Researcher: The target is a DUF1579 domain-containing protein from Hyphomonas: MITRLLGTYTGTGTWFEDSGRTCRYVISQTITRTPDGFRFAFHHTFENDDPEVDAVFDMVWSTGPLFLLKAGGTELGRGYVLDGFCHYTVELPGNLVEVSCLKTETGLKVWGSASRNKAGHAIAWTETLTG

The starting nanobody, numbered sequentially along its chain, is: QVQLVESGGGLVQAGGSLRLSCAASGFLDIQGAIAWYRQAPGKEREWVAAISYIRDSRKYADSVKGRFTISRDNAKNTVYLQMNSLKPEDTAVYYCYVNFFPFYWGQGTQVTVSA

Folding the sequences together gives this model.
């Protein structure tokens, strides 16, 4: 049920590279209802000098709890929402991204991985959000 | 499918100007962020400039502030990097990144600045 996940959240995360490097980042994120699904919009600011991230995903319901993930109208992945839990994948050239998001009493817990970052390394992250 | 094509590189004398273009599909149709990175021979790739459509903001690395300008043409789904007052230390391959999990970029375009 998407209703439990809707909201405005802020918090922090840490990514971990297979090289042993890590970086902390600050997060703002909204999850809002749209006519045919819901929208994830998020902004990340990193402790290193990496440029900030702004992204918007439109999730479009397909069957029951299942959705397609789109960015700019382009289908990039798919996922599902059940009982305050959301999981999705994104396939990019040379990179498989997987993300899980769980509604907690105070906000969201998020974790994910990508098979390749901009330096060519596998990366994983955790995020704790309040909202 | 996200696709990025950089163009506009070349050889230019110090003090000159170039405009790089990044033609993209996918994230340029939404309110994401696009960034330029560069990599000189033997050096790590470094961030140069970024534009966020969502926040209507532009940001620059200290080494290029006042000389480089990032902009977007929404009708063409193209992001530009106007590079003025070029210096030999700006010599690098310039890459356009879609800053979605910062994990996708184009093939790059070479900029060479002669003394």
């Amino acid at each position: 049920m998407i209703t439990r996940l809707l909201g405005t959240y802020t918090g922090t995360g840490t990514w971990f590279e297979d090289s042993g490097r890590t970086c902390r980042y600050v997060i703002s994120q909204t999850i809002t209802r749209t006519p045919d699904g819901f929208r994830f919009a998020f902004h990340h600011t990193f402790e290193n000098d990496d440029p900030e991230v702004d992204a918007v995903f439109d999730m479009v319901w397909s069957t029951g709890p299942l959705f397609l993930l789109k960015a700019g109208g382009t289908e990039l992945g798919r996922g599902y929402v059940l009982d305050g839990f959301c999981h999705y994948t994104v396939e990019l050239p040379g990179n498989l991204v997987e993300v899980s998001c769980l509604k907690t009493e105070t906000g969201l817990k998020v974790w994910g991985s990508a098979s390749r970052n901009k330096a060519g390394h596998a990366i994983a992250w955790t995020e704790t959000l309040t909202g | 499918q996200v696709q990025l094509v950089e163009s506009g590189g070349g050889l230019v004398q110090a003090g000159g100007s170039l405009r790089l273009s990044c033609a993209a599909s996918g994230f340029l149709d939404i309110q994401g962020a696009i960034a330029w990175y560069r990599q000189a021979p033997g050096k790590e790739r470094e961030w140069v400039a970024a534009i966020s459509y969502i926040r209507d903001s532009r940001k620059y690395a200290d080494s290029v502030k006042g000389r480089f300008t990032i902009s977007r043409d929404n009708a063409k789904n193209t992001v530009y990097l106007q590079m003025n007052s070029l210096k030999p230390e700006d010599t690098a391959v310039y890459y356009c990144y879609v800053n979605f999990f910062p994990f996708y970029w184009g093939q790059g375009t070479q900029v060479t600045v002669s003394a």

Modeller: All structures and binding changes here are computed predictions, not experimental observations.

Researcher: Does binding rise after changing the binder's aspartate 29 to isoleucine, serine 52 to phenylalanine and arginine 55 to asparagine?

Modeller: No, predicted binding falls. Neither this design nor the starting one has a reliable placement on the target, so contacts can't explain the drop. The starting sequence remains our reference.

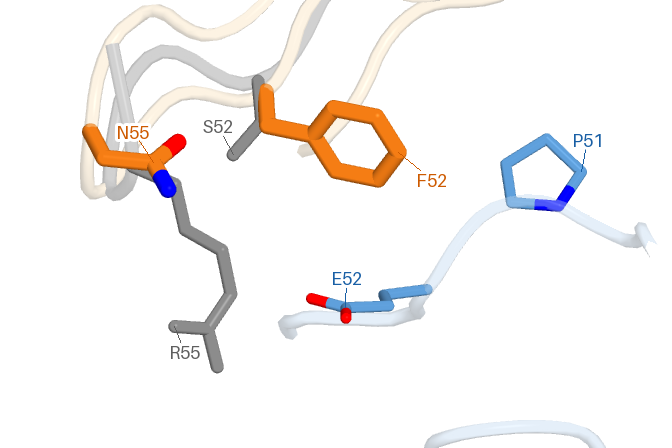
Arginine 55 to asparagine and serine 52 to phenylalanine near target Pro51 and Glu52, with the old binder overlaid on the new pose, old side chains gray, new ones orange and target residues blue. In every panel, a dashed line is a polar contact in that particular model; the description keeps to bonds found in a majority of the models.

Researcher: Is arginine 55 to lysine, in CDR2, an improvement over the reference?

Modeller: No, it's a predicted step backward. Lysine keeps the positive charge, so charge alone may not be what matters here, but the placement is too uncertain to say more.

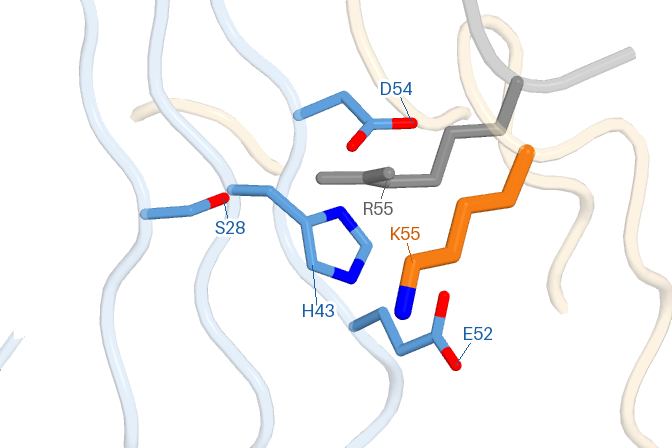
Arginine 55 to lysine, with target Ser28, His43, Glu52 and Asp54.

Researcher: After isoleucine 54 to glutamine, does the binder attach better?

Modeller: No, it's expected to attach about as before. This CDR2 side chain goes from hydrophobic to polar, and the binding mode stays unresolved. We keep isoleucine.

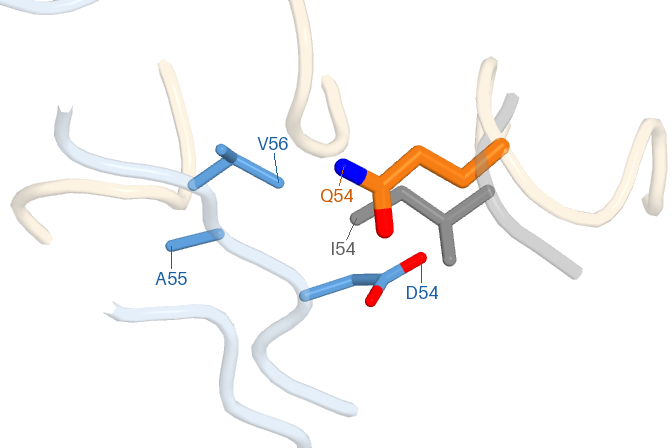
Isoleucine 54 to glutamine, with target Asp54, Ala55 and Val56.

Researcher: Rate glutamine 31 to isoleucine: does it help, hurt or make no difference?

Modeller: It's neutral in the prediction. Making this CDR1 position hydrophobic yields no dependable contacts, and glutamine stays.

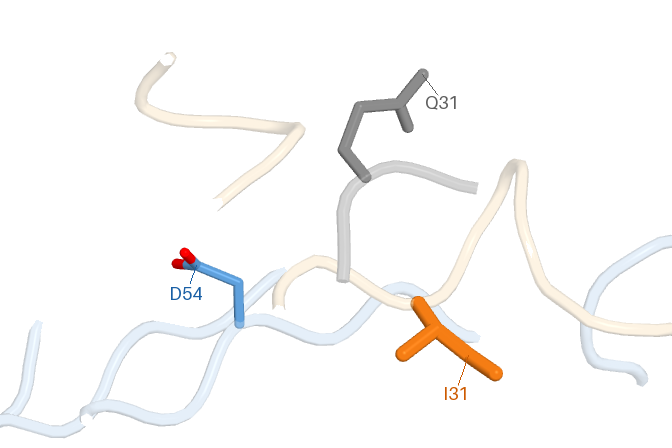
Glutamine 31 to isoleucine, with target Asp54.

Researcher: Would we do better with alanine 33 to lysine, serine 52 to threonine and phenylalanine 103 to isoleucine?

Modeller: No, that's a computed setback. All three CDRs change at once and the docking remains uncertain, so no single substitution can be blamed.

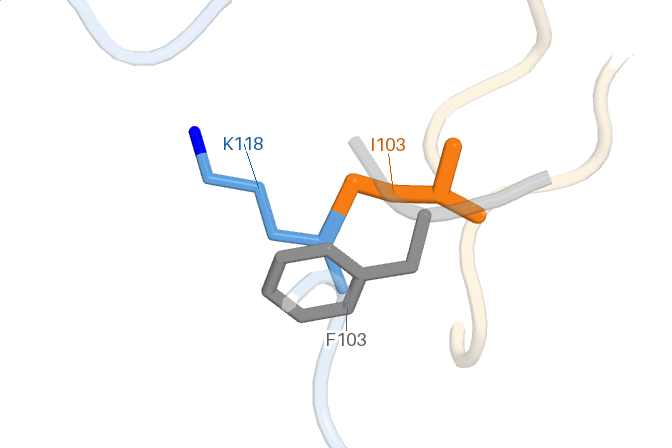
Phenylalanine 103 to isoleucine, with target Lys118.

Researcher: Does phenylalanine 103 to lysine, alone, make a stronger binder?

Modeller: No, it's predicted to be weaker. An aromatic ring in CDR3 gives way to a flexible, charged chain. The ring may be useful, though there is no trustworthy pose to show why.

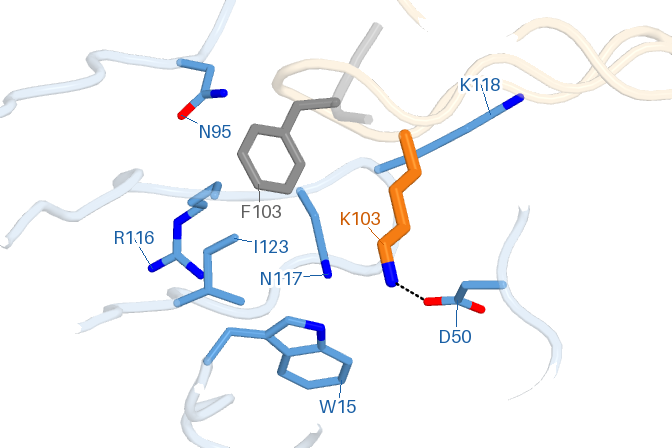
Phenylalanine 103 to lysine, with target residues including Arg116, Asn117 and Lys118.

Researcher: Does binding rise with arginine 55 to serine and asparagine 99 to valine?

Modeller: No, modelled binding falls. CDR2 loses a charge and CDR3 an amide, but with the binder's position still unsettled, contacts offer no explanation.

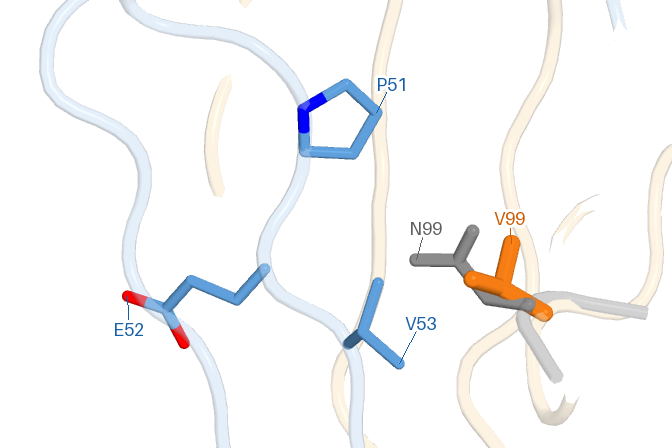
Asparagine 99 to valine, with target Pro51, Glu52 and Val53.

Researcher: Is isoleucine 30 to arginine an improvement?

Modeller: Yes, a predicted improvement, and it becomes the reference. The binder now has a credible placement, with Arg30 in CDR1 just grazing target Gly72. A long, charged side chain may suit the rim of an interface better than isoleucine, but so faint a contact doesn't explain the gain.

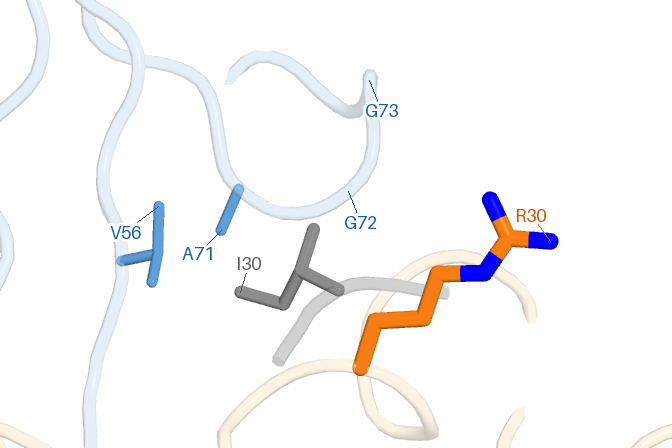
Isoleucine 30 to arginine, with target Val56, Ala71, Gly72 and Gly73.

Researcher: Does it attach better after glycine 32 to leucine, alanine 33 to asparagine and tyrosine 53 to alanine?

Modeller: Yes, it's predicted to attach far better, and all three are carried forward. In CDR1, Ala33 only brushes target Glu52 and Asp54, whereas Asn33 rests against target Val53 and hydrogen-bonds to the backbone of Asp54. Leu32 gives up glycine's faint touch on that aspartate and has no consistent partner.

In CDR2, Tyr53 makes no lasting contact, but the backbone of Ala53 hydrogen-bonds to target Asp54, as the backbones of binder Ile54 and Arg55 now do. Binder Ser57 also bonds to target Glu52. The costs include binder Glu44's salt bridge with target Arg21 and binder Asn99's bond to the target Glu52 backbone. Removing the bulky ring may let CDR2 cradle the aspartate's carboxylate, though the substitutions can't be credited separately.

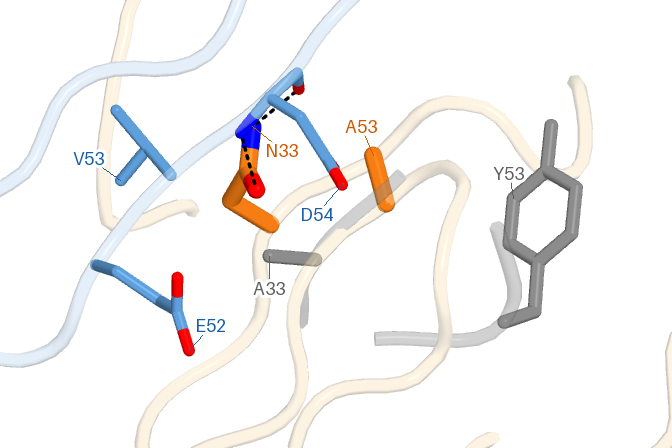
Alanine 33 to asparagine and tyrosine 53 to alanine, with target Glu52, Val53 and Asp54.

Researcher: How would you rate serine 52 to threonine on its own?

Modeller: Neutral, by the prediction. Binder Ser52 hydrogen-bonds to target Asp54, while threonine leans on target Glu52 instead. Binder Leu28 gains contact with target Ala71, and binder Asn99 with target Val53, but binder Lys59 loses its salt bridge with target Asp49 and its contact with Pro51. The gains and losses seem to cancel, and serine stays.

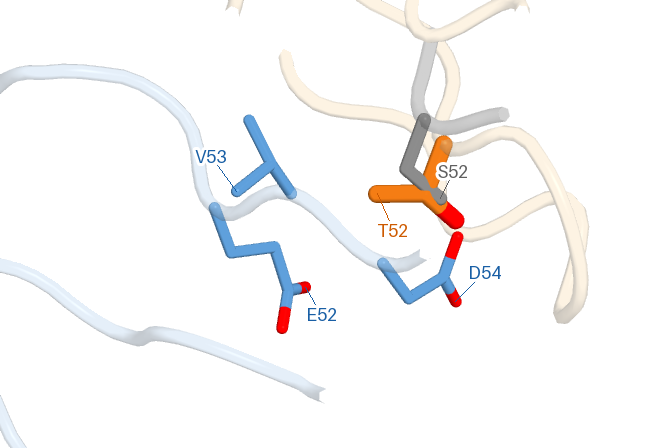
Serine 52 to threonine, with target Glu52, Val53 and Asp54.

Researcher: Would swapping in isoleucine 54 to phenylalanine and asparagine 99 to glutamate improve our hit?

Modeller: No, it's a large predicted setback. In the reference, Ile54 lies along target Asp54, Ala55 and Val56, and Asn99 lightly touches target Pro51, Val53 and Lys118. With both changed, the binder can no longer be placed reliably. The ring might crowd the target strand, or the glutamate might be repelled by this acidic stretch, but this design can't tell us which.

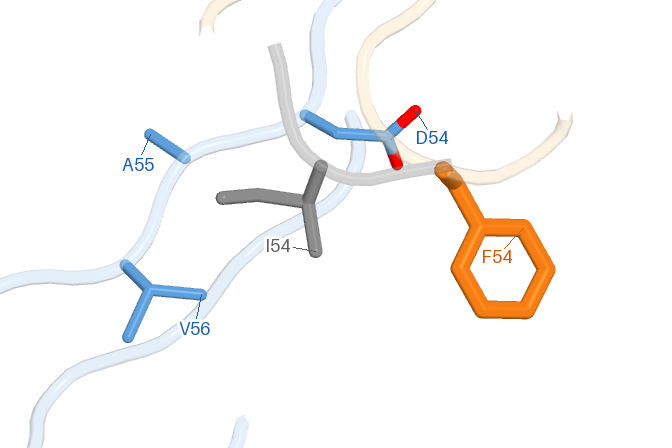
Isoleucine 54 to phenylalanine, with target Asp54, Ala55 and Val56.

Researcher: Do isoleucine 54 to valine and proline 102 to valine make a stronger binder?

Modeller: Yes, stronger in the prediction, so this is the new reference. Binder Val54 keeps the backbone bond to target Asp54 and sits against Asp54 and Ala55, though it no longer reaches Val56. In CDR3, Val102 meets target Leu92 just as proline does. A smaller branched side chain may fit the strand more easily, or removing proline may relax CDR3. The contacts change too little to decide.

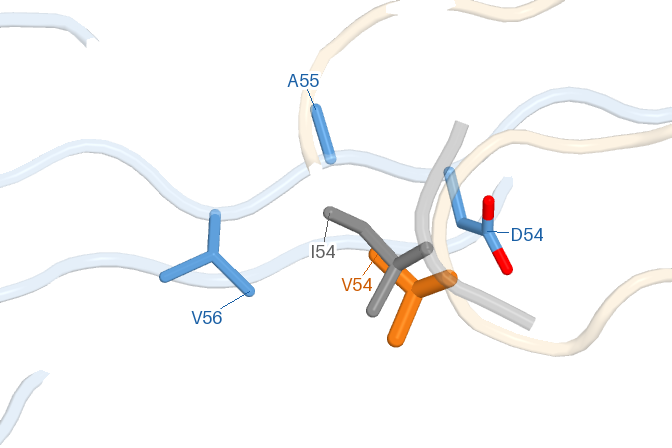
Isoleucine 54 to valine, with target Asp54, Ala55 and Val56.

Researcher: Does binding rise after serine 52 to threonine together with asparagine 99 to phenylalanine?

Modeller: No, it's computed to fall, although both positions gain contact. Binder Ser52 only skims target Glu52 and Asp54 in this reference, while threonine presses against Glu52 and Val53 and hydrogen-bonds to Asp54. Phe99 sits more firmly than asparagine on target Pro51 and Val53.

Meanwhile, binder Arg30 loses its backbone hydrogen bond and packing with target Val56, and binder Leu28 leaves target Gly72. The added bulk may come at the cost of CDR1's hold.

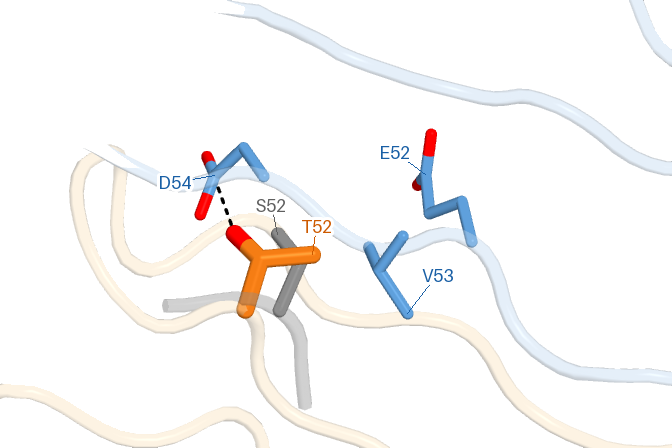
Serine 52 to threonine, with target Glu52, Val53 and Asp54.

Researcher: Is tyrosine 97 to aspartate an improvement over the reference?

Modeller: No, it's a big step backward in the prediction. Tyr97, at the base of CDR3, lies against target Lys118 and hydrogen-bonds to its backbone. Aspartate hardly reaches that lysine, and binder Arg30 again lets go of target Val56. Opposite charge apparently can't replace the ring's surface and the hydroxyl's reach.

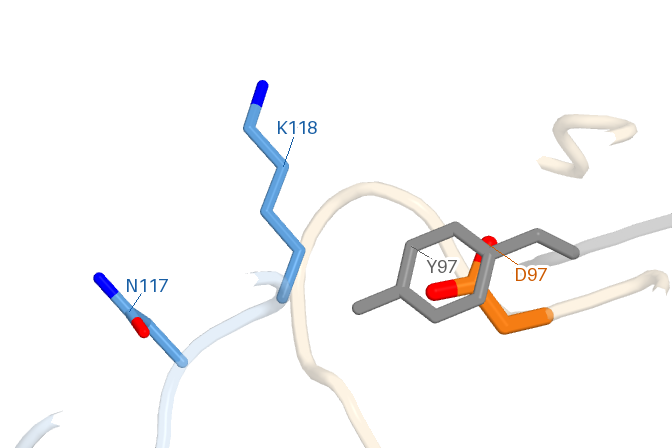
Tyrosine 97 to aspartate, with target Asn117 and Lys118.

Researcher: After phenylalanine 103 to proline, does the binder attach better?

Modeller: No, it's expected to attach much less well. Phe103 rests on target Arg116 and Asn117, while proline keeps no stable contact. The binder shifts, bringing its Phe27 onto target Leu92 and Pro93 but breaking the backbone bond between its Arg30 and target Val56. Lysine also fares poorly at 103, which suggests the broad ring matters, and proline may distort CDR3 besides.

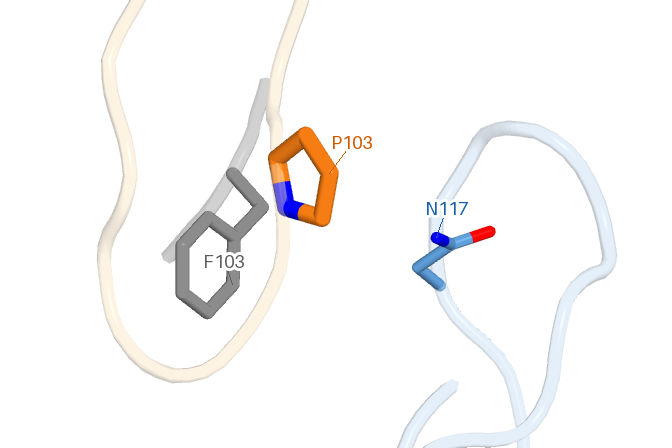
Phenylalanine 103 to proline, with target Asn117.

Researcher: Rate arginine 55 to tyrosine, phenylalanine 100 to aspartate and phenylalanine 103 to histidine, taken together.

Modeller: They're neutral in the prediction, but the binder docks differently. Tyr55 lies against target Asp54, giving up arginine's bonds to target His43 and Asp54. Phe100's hydrophobic contacts with target Phe42 and Val53 give way to an aspartate that scarcely meets target Leu92. His103 leaves target Arg116 and Asn117 to sit on Trp15, hydrogen-bond to Glu17 and pair backbones with His121.

These new contacts may offset the losses, so the tie doesn't show that the old side chains are dispensable in the reference's pose. We keep the reference.

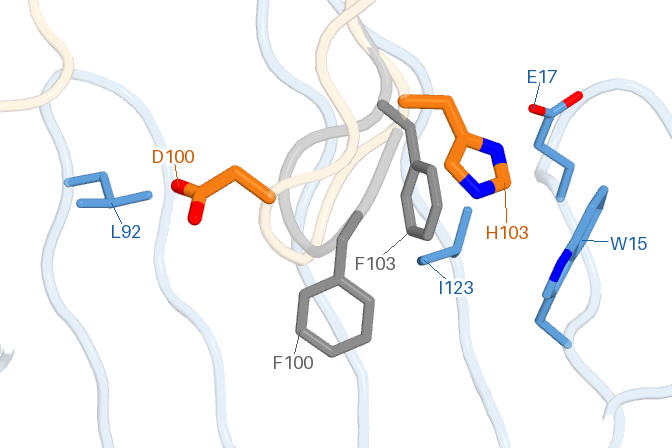
Phenylalanine 103 to histidine and phenylalanine 100 to aspartate, with target Trp15, Glu17, Leu92 and Ile123.

Researcher: Would arginine 55 to lysine improve the present reference?

Modeller: No, it's a major predicted setback. Lysine still lies against target His43 and keeps the backbone bond to target Asp54, but arginine's hydrogen bond to His43 is gone. CDR1 loosens too, with binder Leu28, Arg30 and Gln31 losing contacts to target Gly72, Val56 and Phe57 respectively. Since lysine also does worse in the starting sequence, the guanidinium group's shape and hydrogen bonding probably matter beyond its charge.

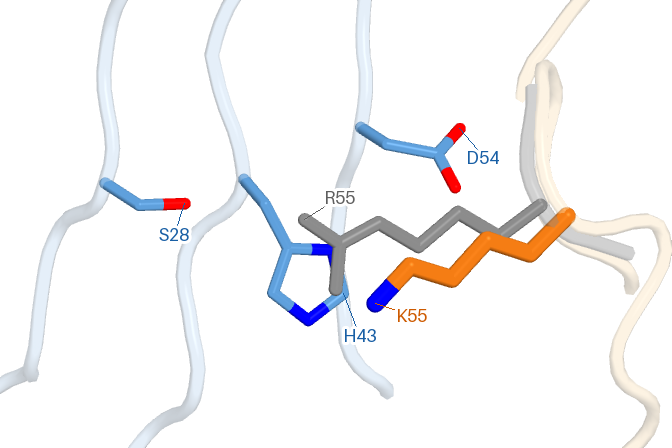
Arginine 55 to lysine, with target Ser28, His43 and Asp54.

Researcher: Does asparagine 99 to phenylalanine, by itself, give a stronger binder?

Modeller: No, it's predicted to be much weaker. Asn99 only grazes target Pro51 and Val53, yet the larger ring finds no steady partner, and CDR1 again loses its hold on target Gly72 and Val56. The drop is smaller alongside binder Thr52, which may help accommodate the ring. Both results suggest that bulk here disturbs the wider fit.

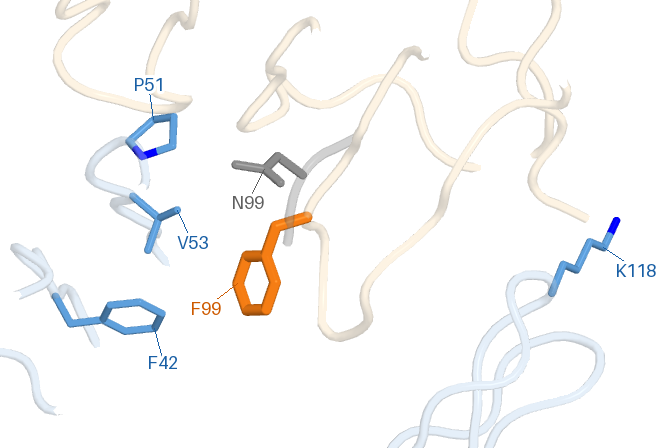
Asparagine 99 to phenylalanine, with target Phe42, Pro51, Val53 and Lys118.

Researcher: Which design is best overall?

Modeller: The one carrying Arg30, Leu32, Asn33, Ala53, Val54 and Val102. It's predicted to bind far better than the start, with moderate confidence in the interface.

Its sequence is: QVQLVESGGGLVQAGGSLRLSCAASGFLDRQLNIAWYRQAPGKEREWVAAISAVRDSRKYADSVKGRFTISRDNAKNTVYLQMNSLKPEDTAVYYCYVNFFVFYWGQGTQVTVSA

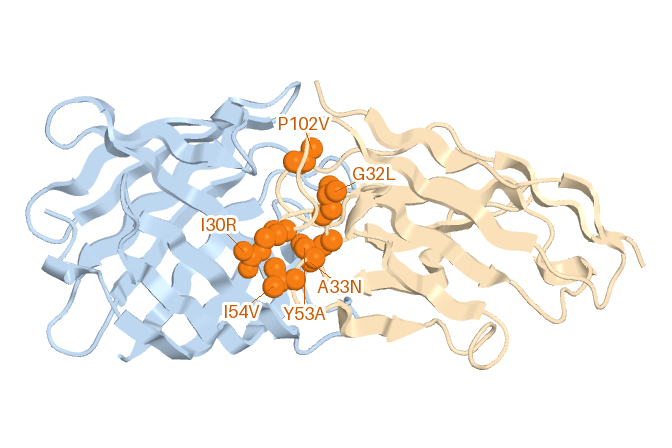
The whole final complex, with the target pale blue, the binder pale orange and side chains that differ from the start as orange spheres.

Researcher: What does this target want from a binder?

Modeller: The predictions favor a close, hydrogen-bonded fit along the target from Asp49 to Phe57, centred on Asp54. That means compact binder residues at 53 and 54, with the CDR2 backbone facing the aspartate, asparagine at 33 to bond with its backbone, and arginine at 55 for target His43. CDR1 holds target Val56 through Arg30's backbone and Gln31, although Arg30 sits near the like charge of target Arg39.

Around that, they favor aromatic and hydrophobic side chains. Binder Tyr97 meets target Lys118, and binder Phe103 covers target Arg116 and Asn117. Binder Phe100, Phe101 and Val102 cover the target's patch of Phe42, Val53, Phe57, Val90 and Leu92, though their separate contributions are untested.

In the binder, the predictions argue against lysine at 55, aspartate at 97, phenylalanine at 99, and proline or lysine at 103. They also disfavor extra local packing that costs CDR1 its backbone bond to target Val56.